A nanobody against an RHS repeat protein, one trial at a time

The target is an RHS repeat domain-containing protein from Enterobacteriaceae; the sequence shown may be one domain of it. The binder is a nanobody, a single antibody domain that reaches its target mainly through three loops, CDR1, CDR2 and CDR3. Both chains are numbered sequentially, so the binder's numbers may differ from standard antibody schemes. Every structure and every change in binding described here is computed, not measured.

Target: MRADGGAETFRYDGEGKIALHTGAMGQTTRYRHGAFDLLREVEDAGGQRILCHYDGAARLTQLTRSGNQQWRLHYDAAGQMAGEEDWSGRRTVYIRDEQGRLAEKHRPDGSVWRYAR
Starting nanobody: QVQLQESGGGLVQAGGSLRLSCAASGSISGILNMGWYRQAPGKQRELLASINEGGRANYADSVKDRFTISRDNAKNTVYLQINSLKPEDTAVYYCNSLVLLSRFFVGQYWGQGTQVTVSS

Predicted complex (target, then binder):
């Protein structure tokens, strides 16, 4: 708790889904849900909104925001995340081993993280 | 960076039961929907059940009378009780979670899977 009575809080709707976050400075973020209780929209205190998009298997495939900006998530044939493109179109690629475990992460700056198994 | 780790799979006789667990860890501001999927060899990955942060569950019709999803928010863990198992339930079972990484940024994360094998 802050000295002025400000605190970070989450509020939930009558079905237990997150509805509101109030930050320590009083700034609010609102959350709206759609089919299957999936988060559909996040709105910040300035009214900027992020929309969440899902495929038929409820996998997150895209976030959109104002200015025709998109964050895309791509899945391989095994159903695992294979890559993503950030708001600036910069790509991260996920390389998996024969067992489907993450082996390498190719980051937008050209660096490669390799995971020991 | 969020990690999901499944456990509880294994070999079981037809008619038997297993309880699968999936724990989330890492830099998390909040965990929203958690869910269980499965993928049999040569088949598409299918959603079996999901549960929201308040405990409301949704089920695929194919499993709603045999499977029960639950969660423990204090442990960031989701469970799937799978009963009356049949050979056609043989698959790799995956959990996923929709996660707030910050108050404004949302991600979805997947586990590596746990094998369930049902013998006749």

In the starting model, all three loops touch the target. In CDR1, Leu32 rests against target Ile18 and Leu39. In CDR2, Arg56 forms salt bridges with target Glu15 and Asp37, while Asn52 and Glu53 lie near target Lys17. CDR3 covers the most varied ground: Phe104 meets target Val42, Asp44 and Ile50, and Phe105 sits against target Leu63 and Trp71. Framework residues Tyr37, Arg45 and Trp110 add contacts at the edge. Each trial below is compared with the incumbent, the best design so far.

1. The mutations are glycine 30 to arginine, in CDR1, and glycine 107 to lysine, in CDR3. Gly30 has no lasting contact with the target, and Gly107 only grazes target Leu60. Should both mutations be adopted, the target is predicted to be held more tightly, so the pair becomes the incumbent. Arg30 now lies against target Phe10 and Tyr12 and hydrogen-bonds to Tyr12, while Lys107 forms a salt bridge with target Glu84. Probably side chains that reach the target help where glycine offers none, but the two shares cannot be separated.

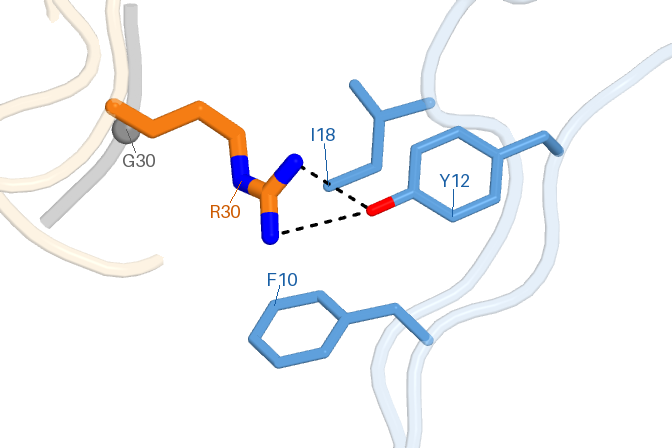
Glycine 30 to arginine, near target Phe10, Tyr12 and Ile18, with the old side chain gray, the new one orange and the target's residues blue. Each close-up shows one of several predicted models, with close polar atoms joined by dashes; a bond that most other predictions lack is treated as absent in the text.

2. The mutation is asparagine 52 to threonine, in CDR2. Asn52 rests against target Lys17 and Asp37 and hydrogen-bonds to Asp37. The predicted affinity conferred by threonine 52 roughly equals that of the incumbent, which stays in place. Thr52 still touches both residues but loses the hydrogen bond. That bond therefore seems to contribute little here.

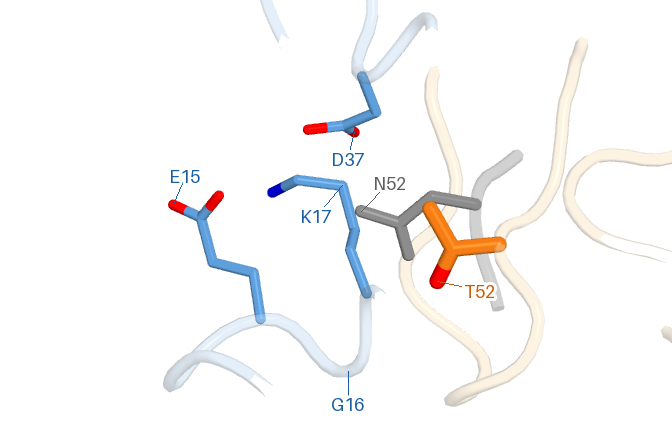
Asparagine 52 to threonine, near target Glu15, Gly16, Lys17 and Asp37.

3. The mutations are glutamate 53 to methionine, in CDR2, and phenylalanine 104 to serine, in CDR3. The side chain of Glu53 hydrogen-bonds to the backbone of target Ile18; Phe104 lies against target Thr29 and Asp44. In silico, the double variant's affinity declines relative to the incumbent, which is kept. Met53 makes only slight contact with target Tyr12 and Gly16, and Ser104 only brushes Val42 and Ile50. Serine is probably too small to replace the phenylalanine, though the loss at position 53 may matter too.

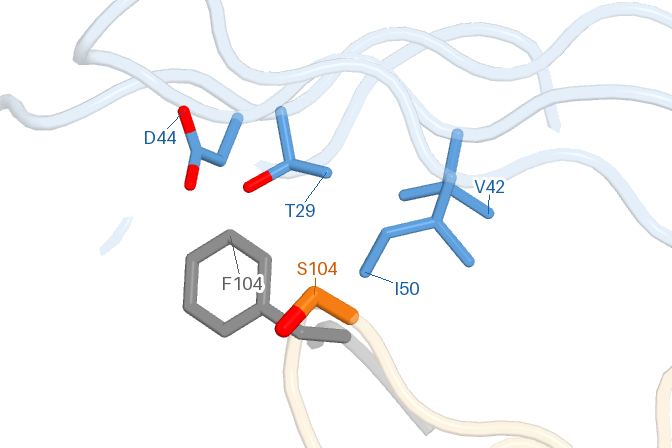
Phenylalanine 104 to serine, near target Thr29, Val42, Asp44 and Ile50.

4. The mutations are asparagine 33 to phenylalanine, in CDR1, and serine 50 to proline, at the start of CDR2. Asn33's side chain hydrogen-bonds to the backbone of target Asp37, and Ser50 touches target Phe36 lightly. The double variant is predicted to show far weaker binding than the incumbent, which remains. Phe33 and Pro50 both press on target Asp37, while the binder's Leu32 loses target Leu39 and its Asn58 loses target Phe36. These shifts do not account clearly for so large a drop, and neither mutation can be singled out.

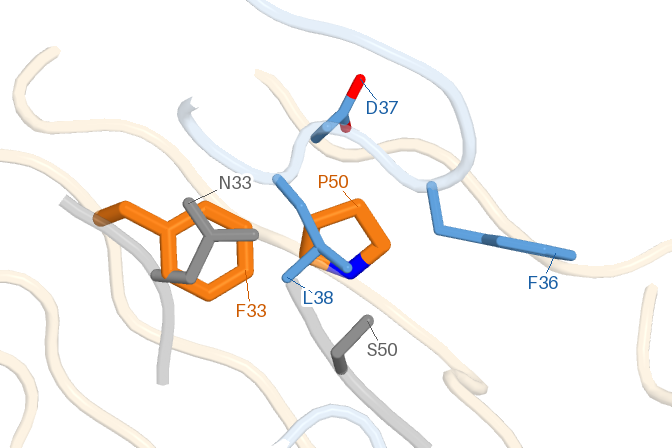
Asparagine 33 to phenylalanine and serine 50 to proline, near target Phe36, Asp37 and Leu38.

5. The mutations are arginine 103 to aspartate and phenylalanine 105 to leucine, both in CDR3. Arg103 lies against target His21 and Gln27, hydrogen-bonds to Thr29, and makes a backbone hydrogen bond to Tyr31. Phe105 rests on target Leu63 and Trp71. Should both mutations be adopted, the target is predicted to be held about equally tightly, and the incumbent stays. Asp103 hydrogen-bonds to target His21, Thr29 and Tyr31, while Leu105 keeps Trp71 but gives up Leu63. The new polar contacts may offset what is lost, though the pair was tested only together.

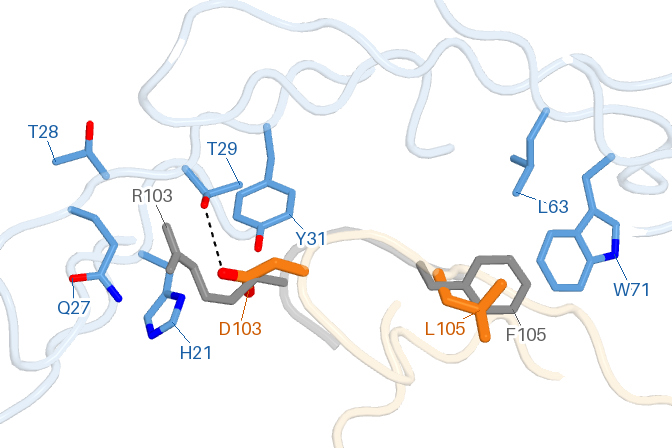
Arginine 103 to aspartate and phenylalanine 105 to leucine, near target His21, Gln27, Thr28, Thr29, Tyr31, Leu63 and Trp71.

6. The mutations are glutamate 53 to proline and glycine 54 to leucine, neighbors in CDR2. Glu53's side chain hydrogen-bonds to the backbone of target Ile18, and Gly54 grazes target Glu15 and Gly16. The predicted affinity conferred by the pair exceeds that of the incumbent, and both mutations are carried forward. Pro53 now rests against target Tyr12, and Leu54 covers Tyr12 and Gly16 while sharing a backbone-to-backbone hydrogen bond with Gly16. The added nonpolar contact with the aromatic Tyr12 is a likely reason, with credit shared between the two.

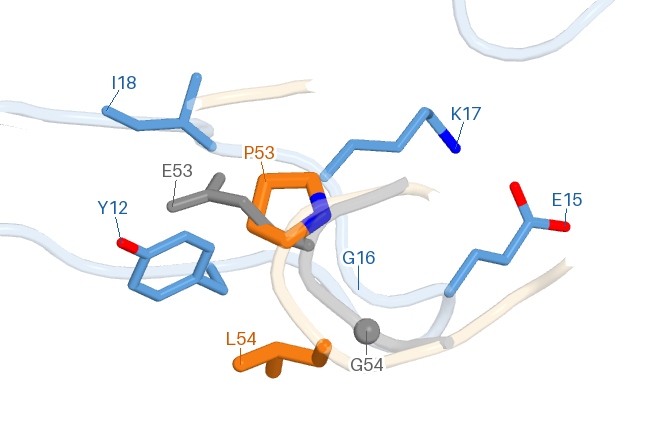
Glutamate 53 to proline and glycine 54 to leucine, near target Tyr12, Glu15, Gly16, Lys17 and Ile18.

7. The mutation is phenylalanine 104 to methionine, in CDR3. In the incumbent, Phe104 lies against target Asp44. In silico, the methionine variant's affinity improves over the incumbent, and it takes that place. Met104 touches target Val42, Asp44, Gln48 and Ile50, and the neighboring Arg103 gains a salt bridge with Asp44. Methionine's long, flexible, nonpolar side chain probably suits this mixed patch.

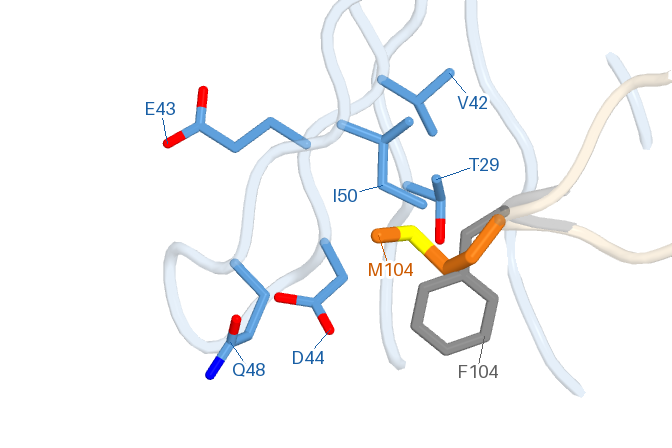
Phenylalanine 104 to methionine, near target Thr29, Val42, Glu43, Asp44, Gln48 and Ile50.

8. The mutation is arginine 30 to isoleucine, in CDR1. Arg30 rests against target Phe10 and hydrogen-bonds to Tyr12. The isoleucine variant is predicted to show binding about on par with the incumbent, which is retained. Ile30 keeps the contact with Phe10 and loses the hydrogen bond. Nonpolar contact with the aromatic ring may be enough at this position.

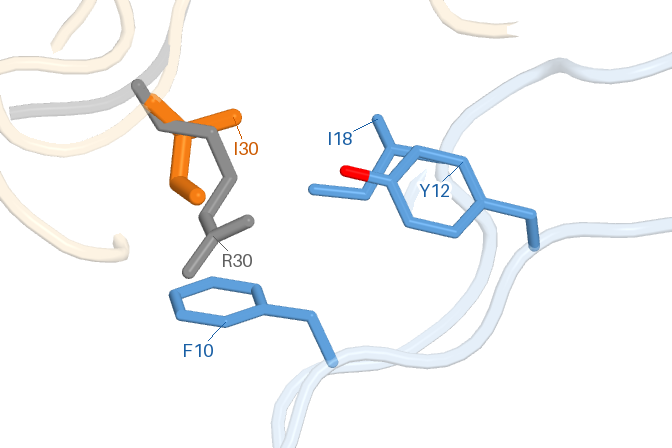
Arginine 30 to isoleucine, near target Phe10, Tyr12 and Ile18.

9. The mutations are serine 50 to aspartate and leucine 54 to isoleucine, both in CDR2. Ser50 touches target Phe36 lightly; Leu54 covers target Tyr12 and Gly16 and shares a backbone-to-backbone hydrogen bond with Gly16. Should both mutations be adopted, the target is predicted to be held far more weakly, and the incumbent stands. Asp50 still only skims Phe36, Ile54 keeps Gly16 but loses Tyr12, and Asn52 lets go of target Asp37. Lost cover over Tyr12 may contribute, but the aspartate could be equally to blame.

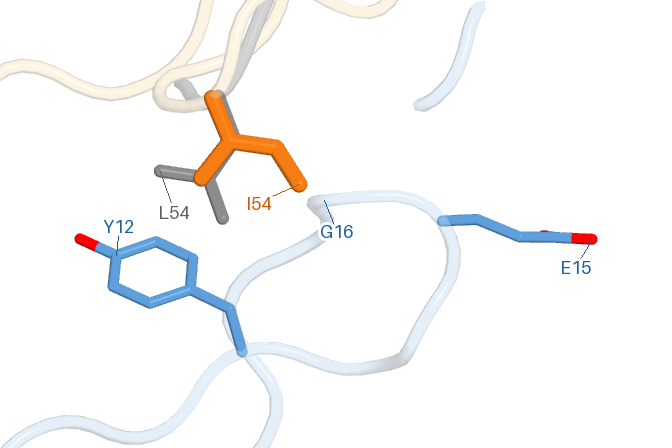
Leucine 54 to isoleucine, near target Tyr12, Glu15 and Gly16.

10. The mutations are asparagine 33 to valine, in CDR1, and leucine 54 to phenylalanine, in CDR2. Asn33's side chain hydrogen-bonds to the backbone of target Asp37, and Leu54 covers target Tyr12 and Gly16. The predicted affinity conferred by the pair about equals that of the incumbent, which is unchanged. Val33 makes only light contact with target Phe36, Asp37 and Leu38, while Phe54 still covers Tyr12 and Gly16. A large nonpolar side chain at 54 seems to be tolerated, as does losing the hydrogen bond from 33, unless one change masks the other.

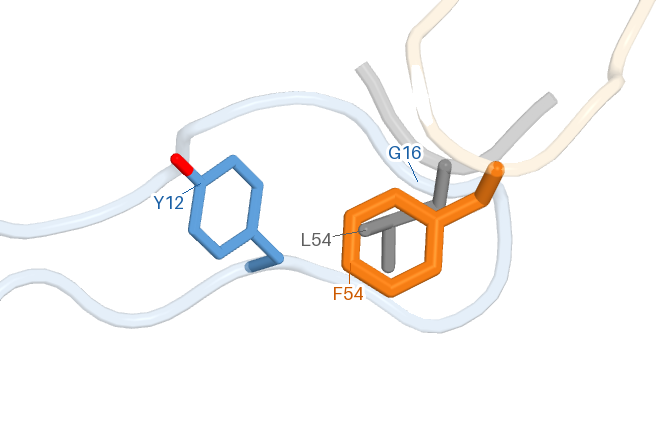
Leucine 54 to phenylalanine, near target Tyr12 and Gly16.

11. The mutations are arginine 30 to methionine, in CDR1, and arginine 103 to glutamine, in CDR3. Arg30 rests against target Phe10 and hydrogen-bonds to Tyr12. Arg103 touches His21, hydrogen-bonds to Thr29, makes a backbone hydrogen bond to Tyr31 and forms a salt bridge with Asp44, all on the target. In silico, the double variant's affinity declines relative to the incumbent, which is kept. Met30 still meets Phe10, and Gln103 keeps everything except the salt bridge. Neutral glutamine cannot pair with the charge of Asp44, a plausible cause, although methionine 30 was not tested alone.

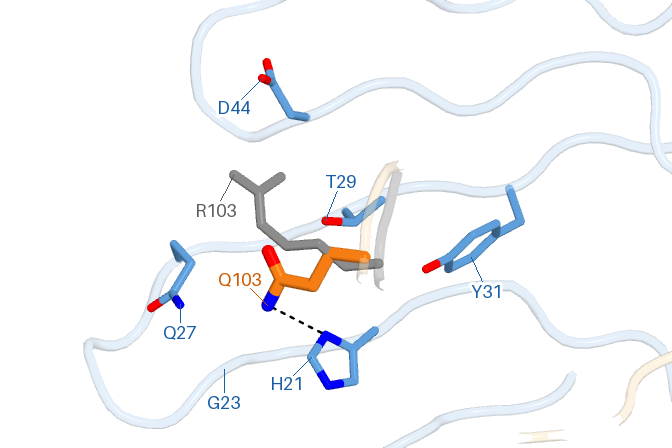
Arginine 103 to glutamine, near target His21, Gly23, Gln27, Thr29, Tyr31 and Asp44.

12. The mutations are leucine 54 to threonine, in CDR2, and lysine 107 to glutamate, in CDR3. Leu54 covers target Tyr12 and Gly16, and Lys107 forms a salt bridge with target Glu84. The double variant is expected, by prediction alone, to show far weaker predicted binding than the incumbent, which stays. Thr54 keeps Gly16 but not Tyr12, and Glu107 now sits near the like-charged Glu84. Repulsion there and thinner nonpolar cover at 54 could each contribute; the trial cannot divide the blame.

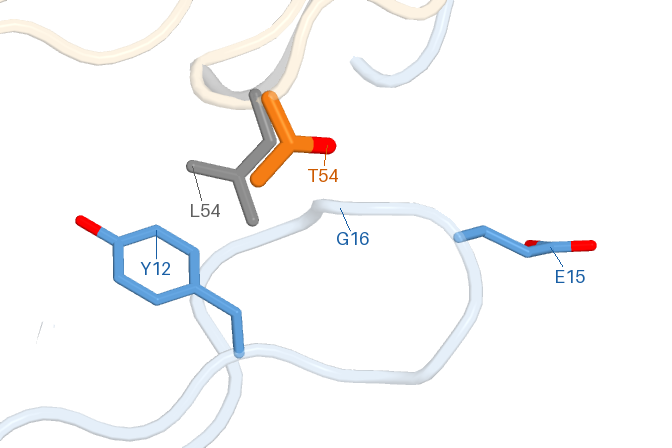
Leucine 54 to threonine, near target Tyr12, Glu15 and Gly16.

13. The mutations are arginine 30 to isoleucine and leucine 32 to proline, both in CDR1. Arg30 rests against target Phe10 and hydrogen-bonds to Tyr12; Leu32 lies against target Ile18. Should both mutations be adopted, the target is predicted to be held far more weakly, and the incumbent remains. Ile30 touches target Phe10 and His21, but Pro32 has no lasting contact. Since isoleucine 30 alone left the prediction about level, proline 32 is the likelier culprit, perhaps through the lost nonpolar contact with Ile18.

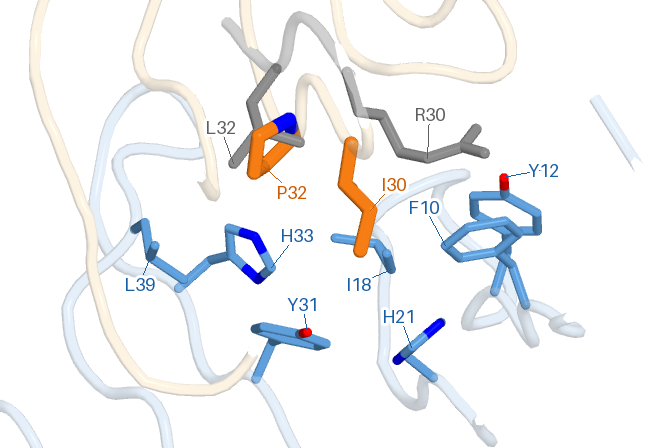
Arginine 30 to isoleucine and leucine 32 to proline, near target Phe10, Tyr12, Ile18, His21, Tyr31, His33 and Leu39.

14. The mutations are arginine 30 to valine, in CDR1, and lysine 107 to tyrosine, in CDR3. Arg30 rests against target Phe10 and hydrogen-bonds to Tyr12, and Lys107 forms a salt bridge with target Glu84. The predicted affinity conferred by the pair about equals that of the incumbent, which is retained. Val30 keeps Phe10, while Tyr107 lies against target Leu73 and hydrogen-bonds to Glu84. Tyrosine probably makes up for the lost salt bridge with a mix of polar and nonpolar contact.

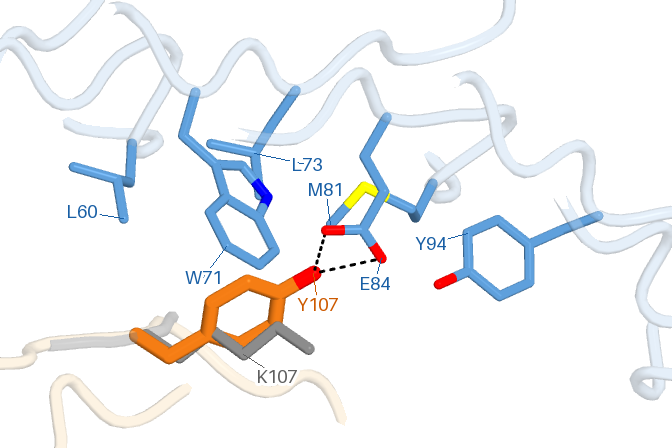
Lysine 107 to tyrosine, near target Leu60, Trp71, Leu73, Met81, Glu84 and Tyr94.

15. The mutation is leucine 54 to glutamate, in CDR2. Leu54 covers target Tyr12 and Gly16 and shares a backbone-to-backbone hydrogen bond with Gly16. In silico, the glutamate variant's affinity declines greatly relative to the incumbent, which stays. Glu54 still touches both residues, but without that hydrogen bond. Contact alone is evidently not enough in the model; a charged side chain is probably a poor match for a spot that leucine fills with nonpolar surface.

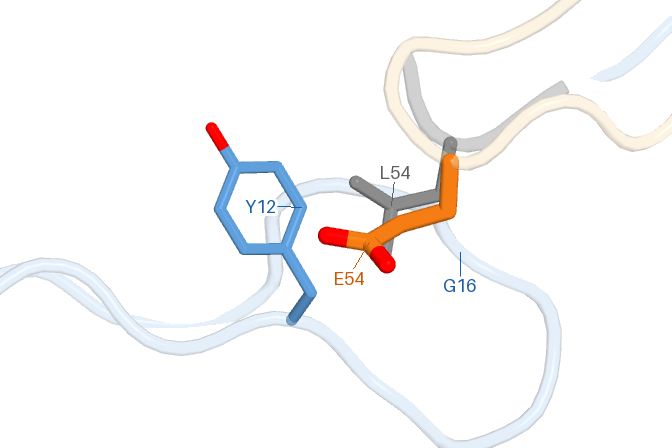
Leucine 54 to glutamate, near target Tyr12 and Gly16.

16. The mutations are leucine 32 to phenylalanine, in CDR1, and serine 50 to glutamine, in CDR2. Leu32 lies against target Ile18, and Ser50 touches target Phe36 lightly. The double variant is predicted to show far weaker binding than the incumbent, which is kept. Yet Phe32 reaches target Ile18, Tyr31 and Leu39, and Gln50 rests on Phe36. The contacts do not explain the drop, and the two mutations cannot be told apart.

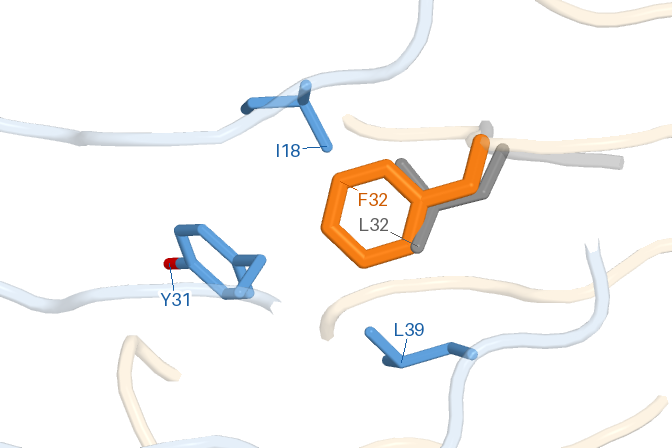
Leucine 32 to phenylalanine, near target Ile18, Tyr31 and Leu39.

The best design overall is the incumbent set in trial 7. It carries arginine 30, proline 53, leucine 54, methionine 104 and lysine 107, and its predicted binding is far stronger than that of the starting nanobody.

Final nanobody: QVQLQESGGGLVQAGGSLRLSCAASGSISRILNMGWYRQAPGKQRELLASINPLGRANYADSVKDRFTISRDNAKNTVYLQINSLKPEDTAVYYCNSLVLLSRMFVKQYWGQGTQVTVSS

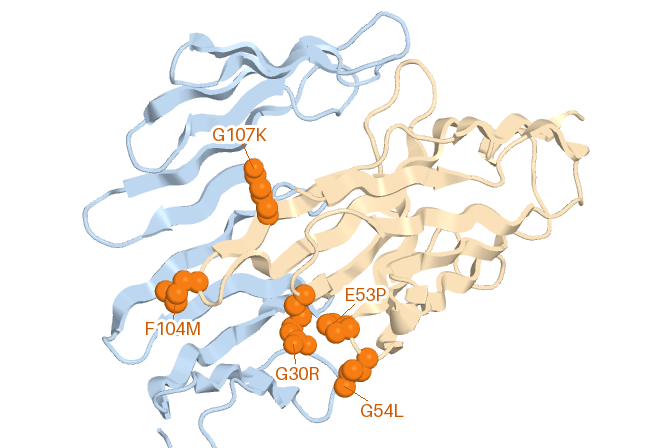
The whole final complex, with the target pale blue, the binder pale orange and the side chains that differ from the start shown as orange spheres.

What does this target want from a binder? The predictions favor a large nonpolar side chain at position 54, over target Tyr12 and Gly16. Leucine serves, and phenylalanine appears to; glutamate is clearly disfavored, while threonine and isoleucine did badly only alongside other mutations. At 104, methionine is favored over phenylalanine against target Val42, Asp44, Gln48 and Ile50, and small serine looks unsuitable.

Position 30 needs a side chain that reaches target Phe10, and it need not be charged. Position 107 faces target Glu84, where lysine or tyrosine appears suitable and a negative charge is best avoided. At 103, arginine can pair with target Asp44; glutamine looks weaker, though aspartate was tolerated before methionine 104 arrived.

Leucine is the safest choice at 32, with proline the most suspect replacement. Serine 50 is also best left alone: proline, aspartate and glutamine there all accompanied large predicted losses, though never as the only mutation. Positions 33 and 52 look more forgiving, since valine and threonine, respectively, left the predictions about level. The broader lesson is to match the character of each patch, because added contacts alone did not guarantee a better prediction.